The starting design was a 75-residue minibinder with two helices, set against a DUF4093 domain-containing protein from Erysipelotrichia. Every complex described here was modelled, and every binding outcome was predicted from those models rather than measured.

Target sequence: MKRYLNAILVVEGKADKAYLANYFASEIVVVNGYEMAKPTLDYLKDKQVIVLTDPDEAGQWIRQKLNRELNKVINVEVDSKQCIRGFKKGVAECTIAEIFKKLQPYILKEPYKEGKITTADLQKIGLINDVELRTFVCQKLHLGRCNLKQLIKRLNYHRIQLEELQKLIKEYHGN

Starting binder sequence: MRSRRIRRRARQLRVYAENMAFLAKLFAEDLERMERRGASPEEFLRDAEEFRSLMRIEARQVRRAERKLRRILSQ

Co-folded model of the target and the binder:
Amino acid sequence: MKRYLNAILVVEGKADKAYLANYFASEIVVVNGYEMAKPTLDYLKDKQVIVLTDPDEAGQWIRQKLNRELNKVINVEVDSKQCIRGFKKGVAECTIAEIFKKLQPYILKEPYKEGKITTADLQKIGLINDVELRTFVCQKLHLGRCNLKQLIKRLNYHRIQLEELQKLIKEYHGN
Amino acid sequence: MRSRRIRRRARQLRVYAENMAFLAKLFAEDLERMERRGASPEEFLRDAEEFRSLMRIEARQVRRAERKLRRILSQ
């Protein structure tokens, strides 16, 4: 049922992410308001990104900032007339048909096969209980700052192998 | 005004209806693709369960909109 995009999808708010996560299995990153967290921007900087912001002045300002800070941006704009529900306007208020119409060129024809790293796998190699080790691994793999749930999701989305994690852990301890 | 509030609920209901129609289209496309690939019964059932779950979300929104309309009319 869910579709994959050839890029990480960037949206303004948690409501936008929650809505789109029903239809897309690709990673969706929230970039809040006028201030954007440096670890999030660092994570996105060299990744292929689709910027999908609200069809209003604030959304355009966020888009312009993301285009200045990120290297591989695809800009997607929705028709504001299709994105109003009662008093609310934005990506979360779009008909899903409008979202698909604008994202269609970037939808993969076949499902993307993610990695299958589990919490149990990370427990066995010592990543669950060691915040400093997780920070080191995220820095080396360019995964940004993530909690455990985000780490597992990003490891699998980027197809990081468990063997690669074990190598990094040996480097952290053995060097 | 009551009239403006009623028109807002009508717009919401149209969006939910459009989303339900689009979900059915996506599910139909999935069924055709899975049939061509010879997908397993388990894959069909998983996709059908996702479709049912998303349709329930839209149906919930319709019920919520109807309840809000009822409150407007009872003032």

The binder's first helix made most of the contacts. Its Arg8 and Val15 lay against target loops, Asn19 hydrogen-bonded to target Tyr19 and the Ile96 backbone, and Phe22 covered a hydrophobic patch of target Ile96, Ala97 and Phe100. Further along, binder Glu29 and Asp30 formed salt bridges with target Arg3. Residues from both helices surrounded target Met1.

## Round 1

The mutations were Glu18 to Pro, Asn19 to Asp and Asp30 to Glu. Glu18 had grazed target Thr95, Asn19 had bonded to target Tyr19 and Ile96, and Asp30 had held target Arg3 and the Met1 backbone.

The variant was expected to be a far weaker binder, so the starting design remained the incumbent. No reliable pose emerged. Proline probably disrupted the helix, and a charge at position 19 may have been poorly tolerated.

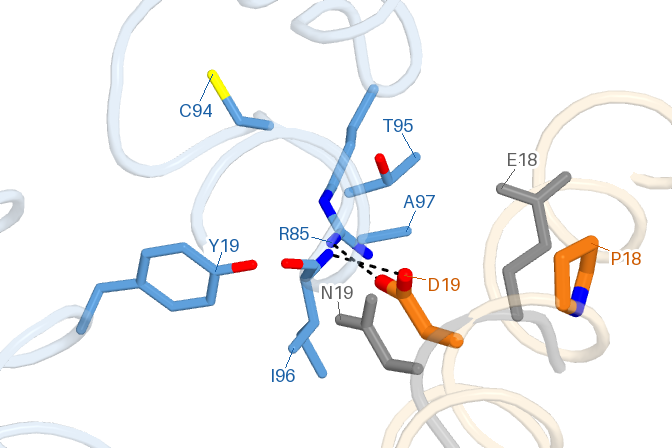
Asn19 to Asp and Glu18 to Pro, with old side chains gray, new ones orange, and target residues including Tyr19, Thr95 and Ile96 blue. Throughout, dashed lines are the polar contacts of just the one model drawn; the description keeps to bonds found in a majority of the models.

## Round 2

This round combined Arg11 to Glu, Phe51 to Tyr and Ser53 to Arg. Arg11 had brushed target Gly86, Phe51 had rested on target Met1, and Ser53 had no consistent partner.

The set was predicted to be helpful and became the incumbent. Tyr51 hydrogen-bonded to target Arg3, while Glu11 and Arg53 just reached target Ile84 and Asn22, respectively. Binder Leu23 gained packing against target Ile96, though some contacts lapsed, including binder Glu29's salt bridge. The new hydroxyl may have contributed, but its effect was not isolated.

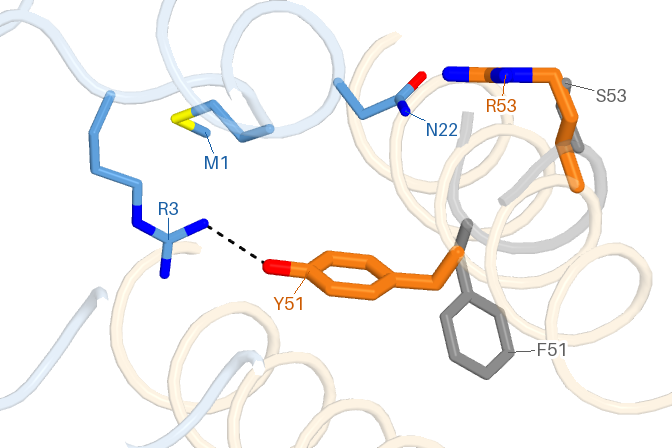
Phe51 to Tyr and Ser53 to Arg, with target Met1, Arg3 and Asn22.

## Round 3

Phe22 to Met came with Arg53 to Leu and Glu58 to Asp. Phe22 had covered the hydrophobic patch, whereas Arg53 had only skimmed target Asn22, and Glu58 target Tyr23 and Ile96.

These mutations were predicted to be very harmful and were dropped. The binder could not be placed confidently, perhaps because flexible methionine was a poor substitute for a broad, rigid ring.

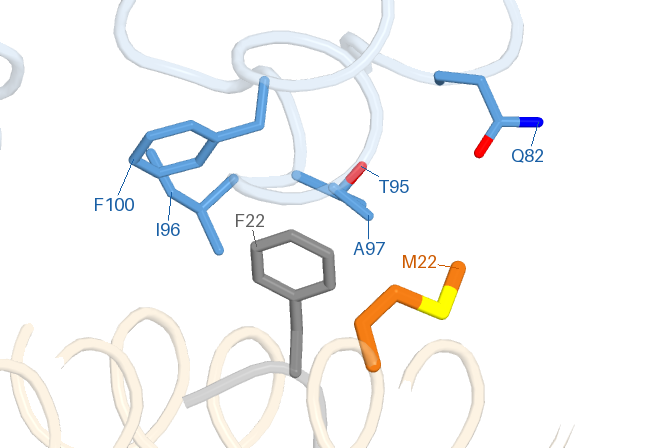
Phe22 to Met, with target Ile96, Ala97 and Phe100.

## Round 4

Leu26 to Gln replaced a side chain packed against target Phe100, and Arg33 to Glu reversed a positive charge near target Arg3.

A weaker binder was expected, and the incumbent stayed. Gln26 made only glancing contact with target Arg3, and Glu33 found no lasting partner. Contacts elsewhere were both gained and lost, but removing hydrophobic cover from target Phe100 seemed the likeliest cost.

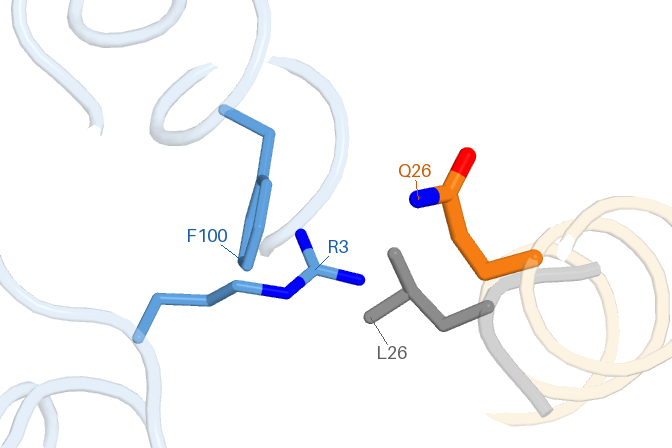
Leu26 to Gln, with target Arg3 and Phe100.

## Round 5

Val15 to Met and Asn19 to Phe enlarged two neighbours on the first helix. Val15 had leaned on target Arg85, and Asn19 had packed against target Ile96 while bonding to its backbone.

The pair was predicted to be severely harmful and was discarded. No dependable complex was modelled. Phenylalanine could not supply the amide's hydrogen bond, and its bulk may have crowded the site.

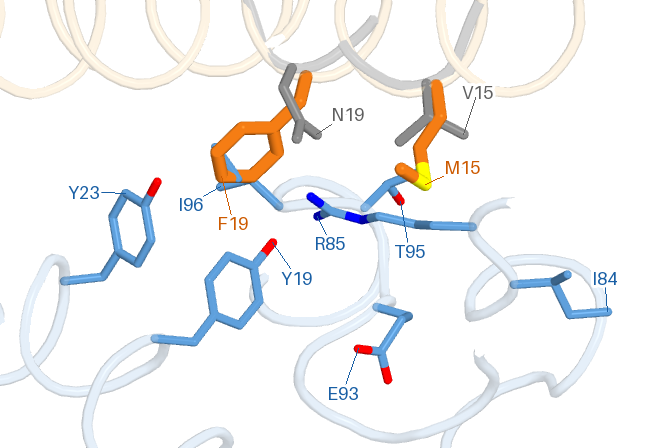
Asn19 to Phe and Val15 to Met, with target Tyr19, Arg85 and Ile96.

## Round 6

Next came Tyr16 to Met, Phe22 to Leu and Leu26 to Lys. Tyr16 had lain against target Arg85, Phe22 across the hydrophobic patch, and Leu26 on target Phe100.

The incumbent held, as this design was expected to bind far more weakly. Its pose was uncertain. Shrinking one hydrophobic side chain and charging another plausibly undermined the packing around target Phe100.

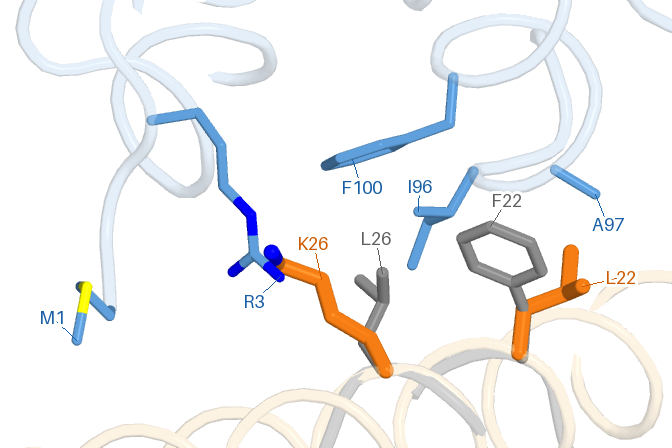
Phe22 to Leu and Leu26 to Lys, with target Arg3, Ile96 and Phe100.

## Round 7

The mutations were Val15 to Tyr, Asp30 to Gly and Leu54 to Met. On the target, Val15 had contacted Arg85, Asp30 had engaged Met1 and Arg3, and Leu54 had rested on Asn22 and Tyr23.

Together they were predicted to be very harmful, and none was kept. The model settled on no convincing arrangement. Glycine removed the salt-bridging carboxylate and may have loosened the helix, while tyrosine may have fitted poorly against the target loop.

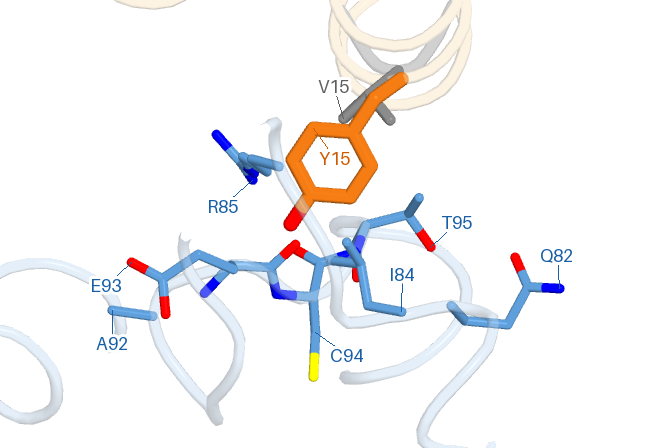
Val15 to Tyr, with target Arg85, Glu93 and Thr95.

## Round 8

Val15 to Lys was paired with Leu54 to Val. The old residues had packed against target Arg85 and against target Asn22 and Tyr23, respectively.

This variant was expected to be a stronger binder and took over as incumbent. The pose shifted. Lys15 lay along target Tyr19, Glu93 and Thr95 and hydrogen-bonded to the Ala92 backbone, while Val54 kept leucine's partners. Binder Glu11 gained a bond to the target Gly86 backbone, and binder Asn19 recovered one to target Tyr19 that had lapsed in round 2. Lysine probably suited the site by offering a slender chain for packing and a hydrogen-bond donor at its tip, though the smaller Val54 may also have eased the shift.

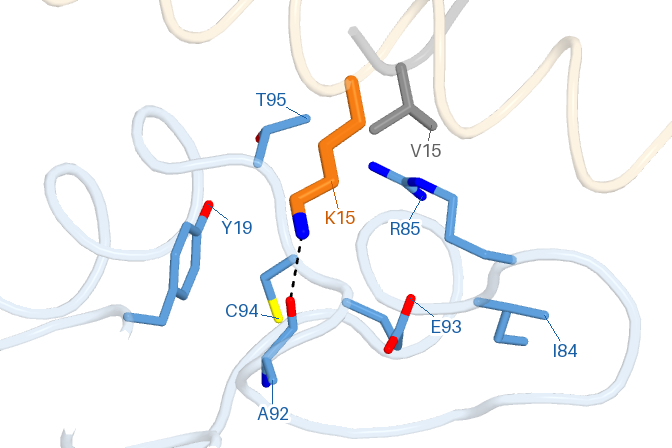
Val15 to Lys, with target Tyr19, Ala92, Glu93 and Thr95.

## Round 9

Glu18 to Asn, Phe22 to Ser and Asp30 to Ser were made together. Glu18 had lightly touched target Thr95, Phe22 had covered the hydrophobic patch, and Asp30 had held target Met1 and Arg3.

A much weaker binder was expected, and the variant was set aside. It had no trustworthy pose. Serine was presumably unable to replace either the ring's surface or the carboxylate's charge.

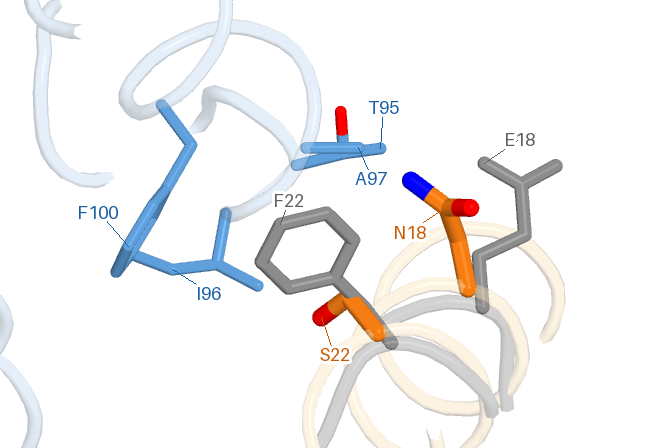
Phe22 to Ser and Glu18 to Asn, with target Thr95, Ile96 and Phe100.

## Round 10

This round tried Glu11 to Asp, Phe22 to Met and Asp30 to Glu. Their target partners had been, in order, the Gly86 backbone, the hydrophobic patch, and Met1 with Arg3.

Although every charge was preserved, the set was predicted to be highly harmful and was dropped. The binder's placement was again unresolved, suggesting that side-chain length or shape mattered at one or more of these sites.

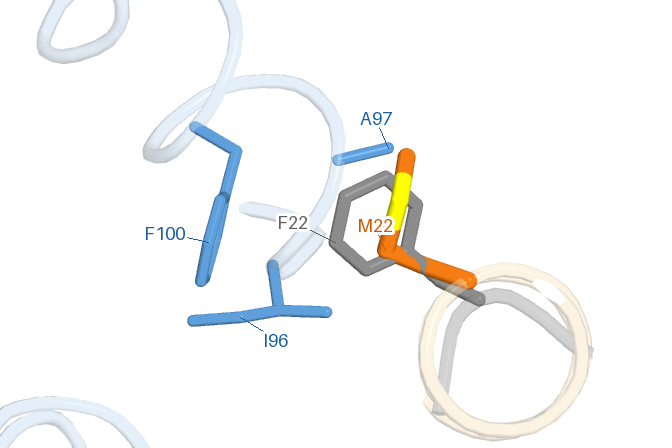
Phe22 to Met, with target Ile96, Ala97 and Phe100.

## Round 11

Leu26 to Lys was combined with Phe27 to Val. In the incumbent, Leu26 sat among target Arg3, Tyr23 and Phe100, its backbone bonded to that arginine, and Phe27 rested on target Met1.

The result was expected to be a far weaker binder and was not retained. No clear binding mode appeared. Lysine would have brought positive charge close to target Arg3 and a hydrophobic surface, and valine may have been too short to reach target Met1.

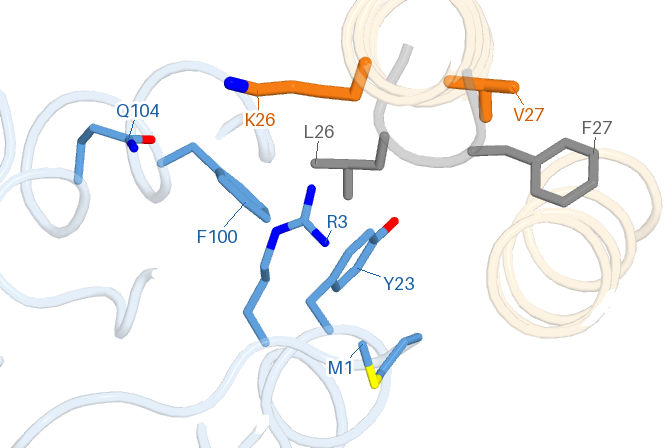
Leu26 to Lys and Phe27 to Val, with target Met1, Arg3, Tyr23 and Phe100.

## Round 12

Glu29 to Gln and Arg33 to Glu altered the charges around target Arg3. Glu29 had by now regained its salt bridge there, while Arg33 held a like charge nearby.

The pair was predicted to be harmless, leaving binding about the same, and the incumbent was not replaced. Gln29 hydrogen-bonded to target Arg3, and Glu33 grazed target Pro111. Relief of repulsion may have offset the lost salt bridge, or neither interaction mattered much.

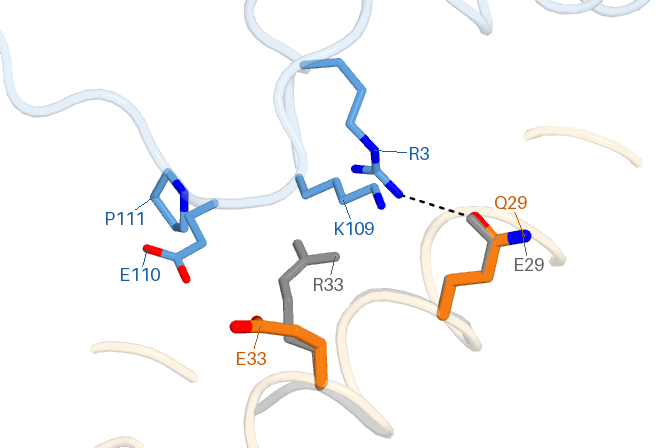
Arg33 to Glu and Glu29 to Gln, with target Arg3 and Pro111.

## Round 13

The mutations were Phe22 to Tyr, Phe27 to Leu and Asp47 to Leu. Phe22 had occupied the hydrophobic patch, and the other two had flanked target Met1, with Asp47 bonding to its backbone.

The combination was predicted to be harmful and was left behind. Tyr22 kept the same patch contacts, but Leu27 lost steady contact with the target, and Leu47 touched target Met1 without the hydrogen bond. A looser hold on that methionine was a plausible cause, even though binder Tyr51 gained a bond to its backbone.

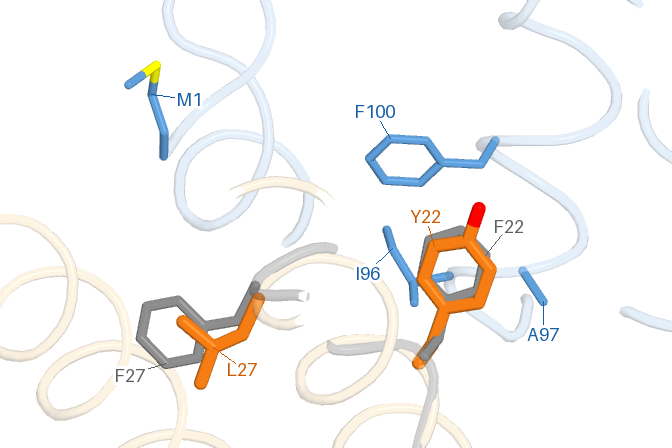
Phe22 to Tyr and Phe27 to Leu, with target Met1, Ile96 and Phe100.

## Round 14

Leu26 to Phe came with Arg33 to Val. Leu26 had fitted among target Arg3, Tyr23 and Phe100, and Arg33 had stood near the same arginine.

This design was expected to be a much weaker binder, so the incumbent remained. Phe26 still met target Arg3 and Phe100 but lost target Tyr23 and the backbone hydrogen bond. Val33 had no stable contact, and binder Glu29's salt bridge disappeared. The ring may have been too bulky, and valine's low helix propensity could have added to the cost.

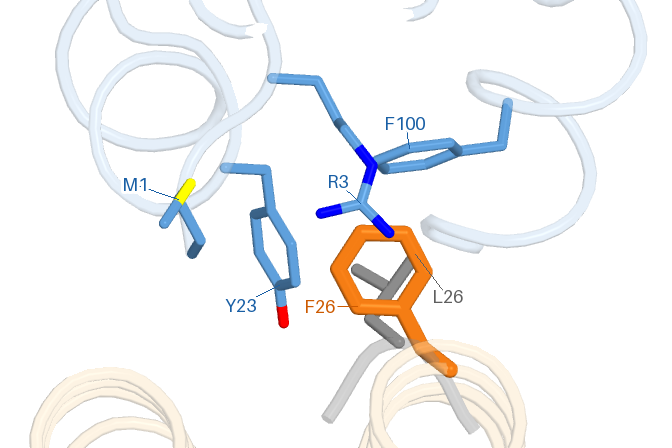
Leu26 to Phe, with target Arg3, Tyr23 and Phe100.

## Round 15

Arg8 to Tyr was paired with Glu58 to Asn. Arg8 had only skimmed the target loop at Arg85, Gly86 and Phe87, while Glu58 had hydrogen-bonded to target Tyr23.

The mutations were predicted to be helpful, and both entered the incumbent. Tyr8 packed against target Phe87 and Lys88, and Asn58 preserved the bond to target Tyr23. Binder Arg53 and Ile57 engaged target Asn22, while binder Leu26 and Glu29 lost their polar links to target Arg3. An aromatic ring probably gave the loop a better packing surface, though the second helix's new contacts may have shared the credit.

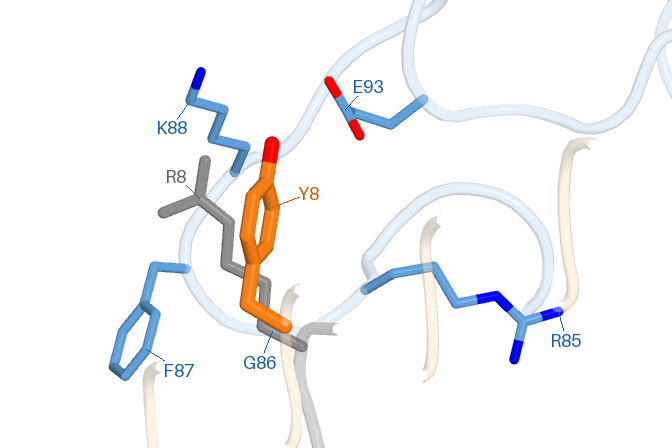
Arg8 to Tyr, with target Arg85, Gly86, Phe87 and Lys88.

## Round 16

Glu29 to Gln and Arg70 to Glu changed two residues that had no persistent target contact in the incumbent.

A far weaker binder was expected, and neither mutation was kept. The new side chains also lacked steady partners, yet binder Tyr8 lost target Phe87, and binder Leu26 and Phe27 lost target Met1. Contacts at the mutated sites did not explain the result.

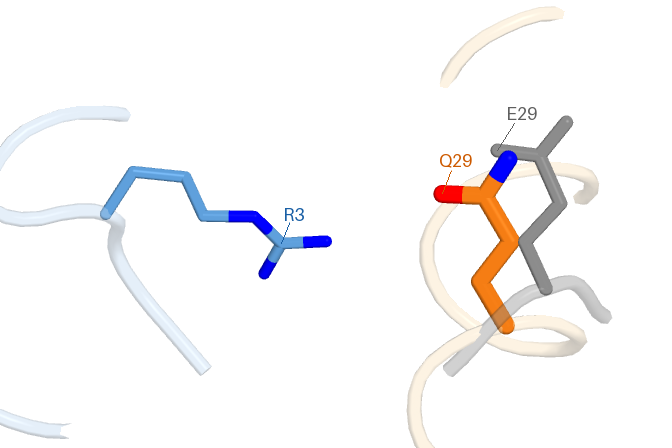
Glu29 to Gln, with target Arg3.

## The best design and what the predictions favored

The round 15 design was the best overall and was expected to be a far stronger binder than the start. It carried Arg8 to Tyr, Arg11 to Glu, Val15 to Lys, Phe51 to Tyr, Ser53 to Arg, Leu54 to Val and Glu58 to Asn, and its interface was modelled with confidence.

Final binder sequence: MRSRRIRYRAEQLRKYAENMAFLAKLFAEDLERMERRGASPEEFLRDAEEYRRVMRINARQVRRAERKLRRILSQ

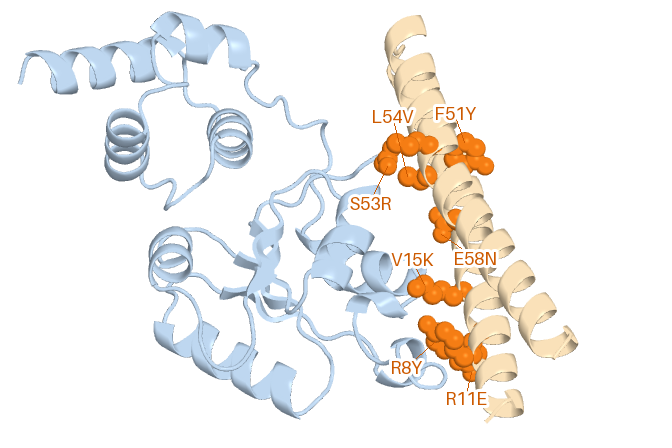
The whole final complex, with the target pale blue, the binder pale orange and side chains that differ from the start as orange spheres.

Because mutations always came in groups, preferences at single positions remained inferences. At the centre of the binder's interface, the predictions favored phenylalanine at 22 over target Ile96, Ala97 and Phe100, leucine at 26 beside it, and a small amide at 19 bonding to target Tyr19 and Ile96. Along the target loops, they favored an aromatic at binder position 8, with glutamate at 11 and lysine at 15 reaching backbone groups.

At the target's N-terminus, the favored arrangement had binder Phe27, Asp47, Glu50 and Tyr51 around Met1, and binder Asp30 paired with Arg3. Binder Arg53, Val54, Ile57 and Asn58 supplied a mix of packing and hydrogen bonds to target Asn22 and Tyr23.

The predictions went against designs that removed the ring at binder position 22, put polar or bulkier residues at 26, replaced Asn19, Phe27 or Asp30, or introduced proline or glycine into the first helix.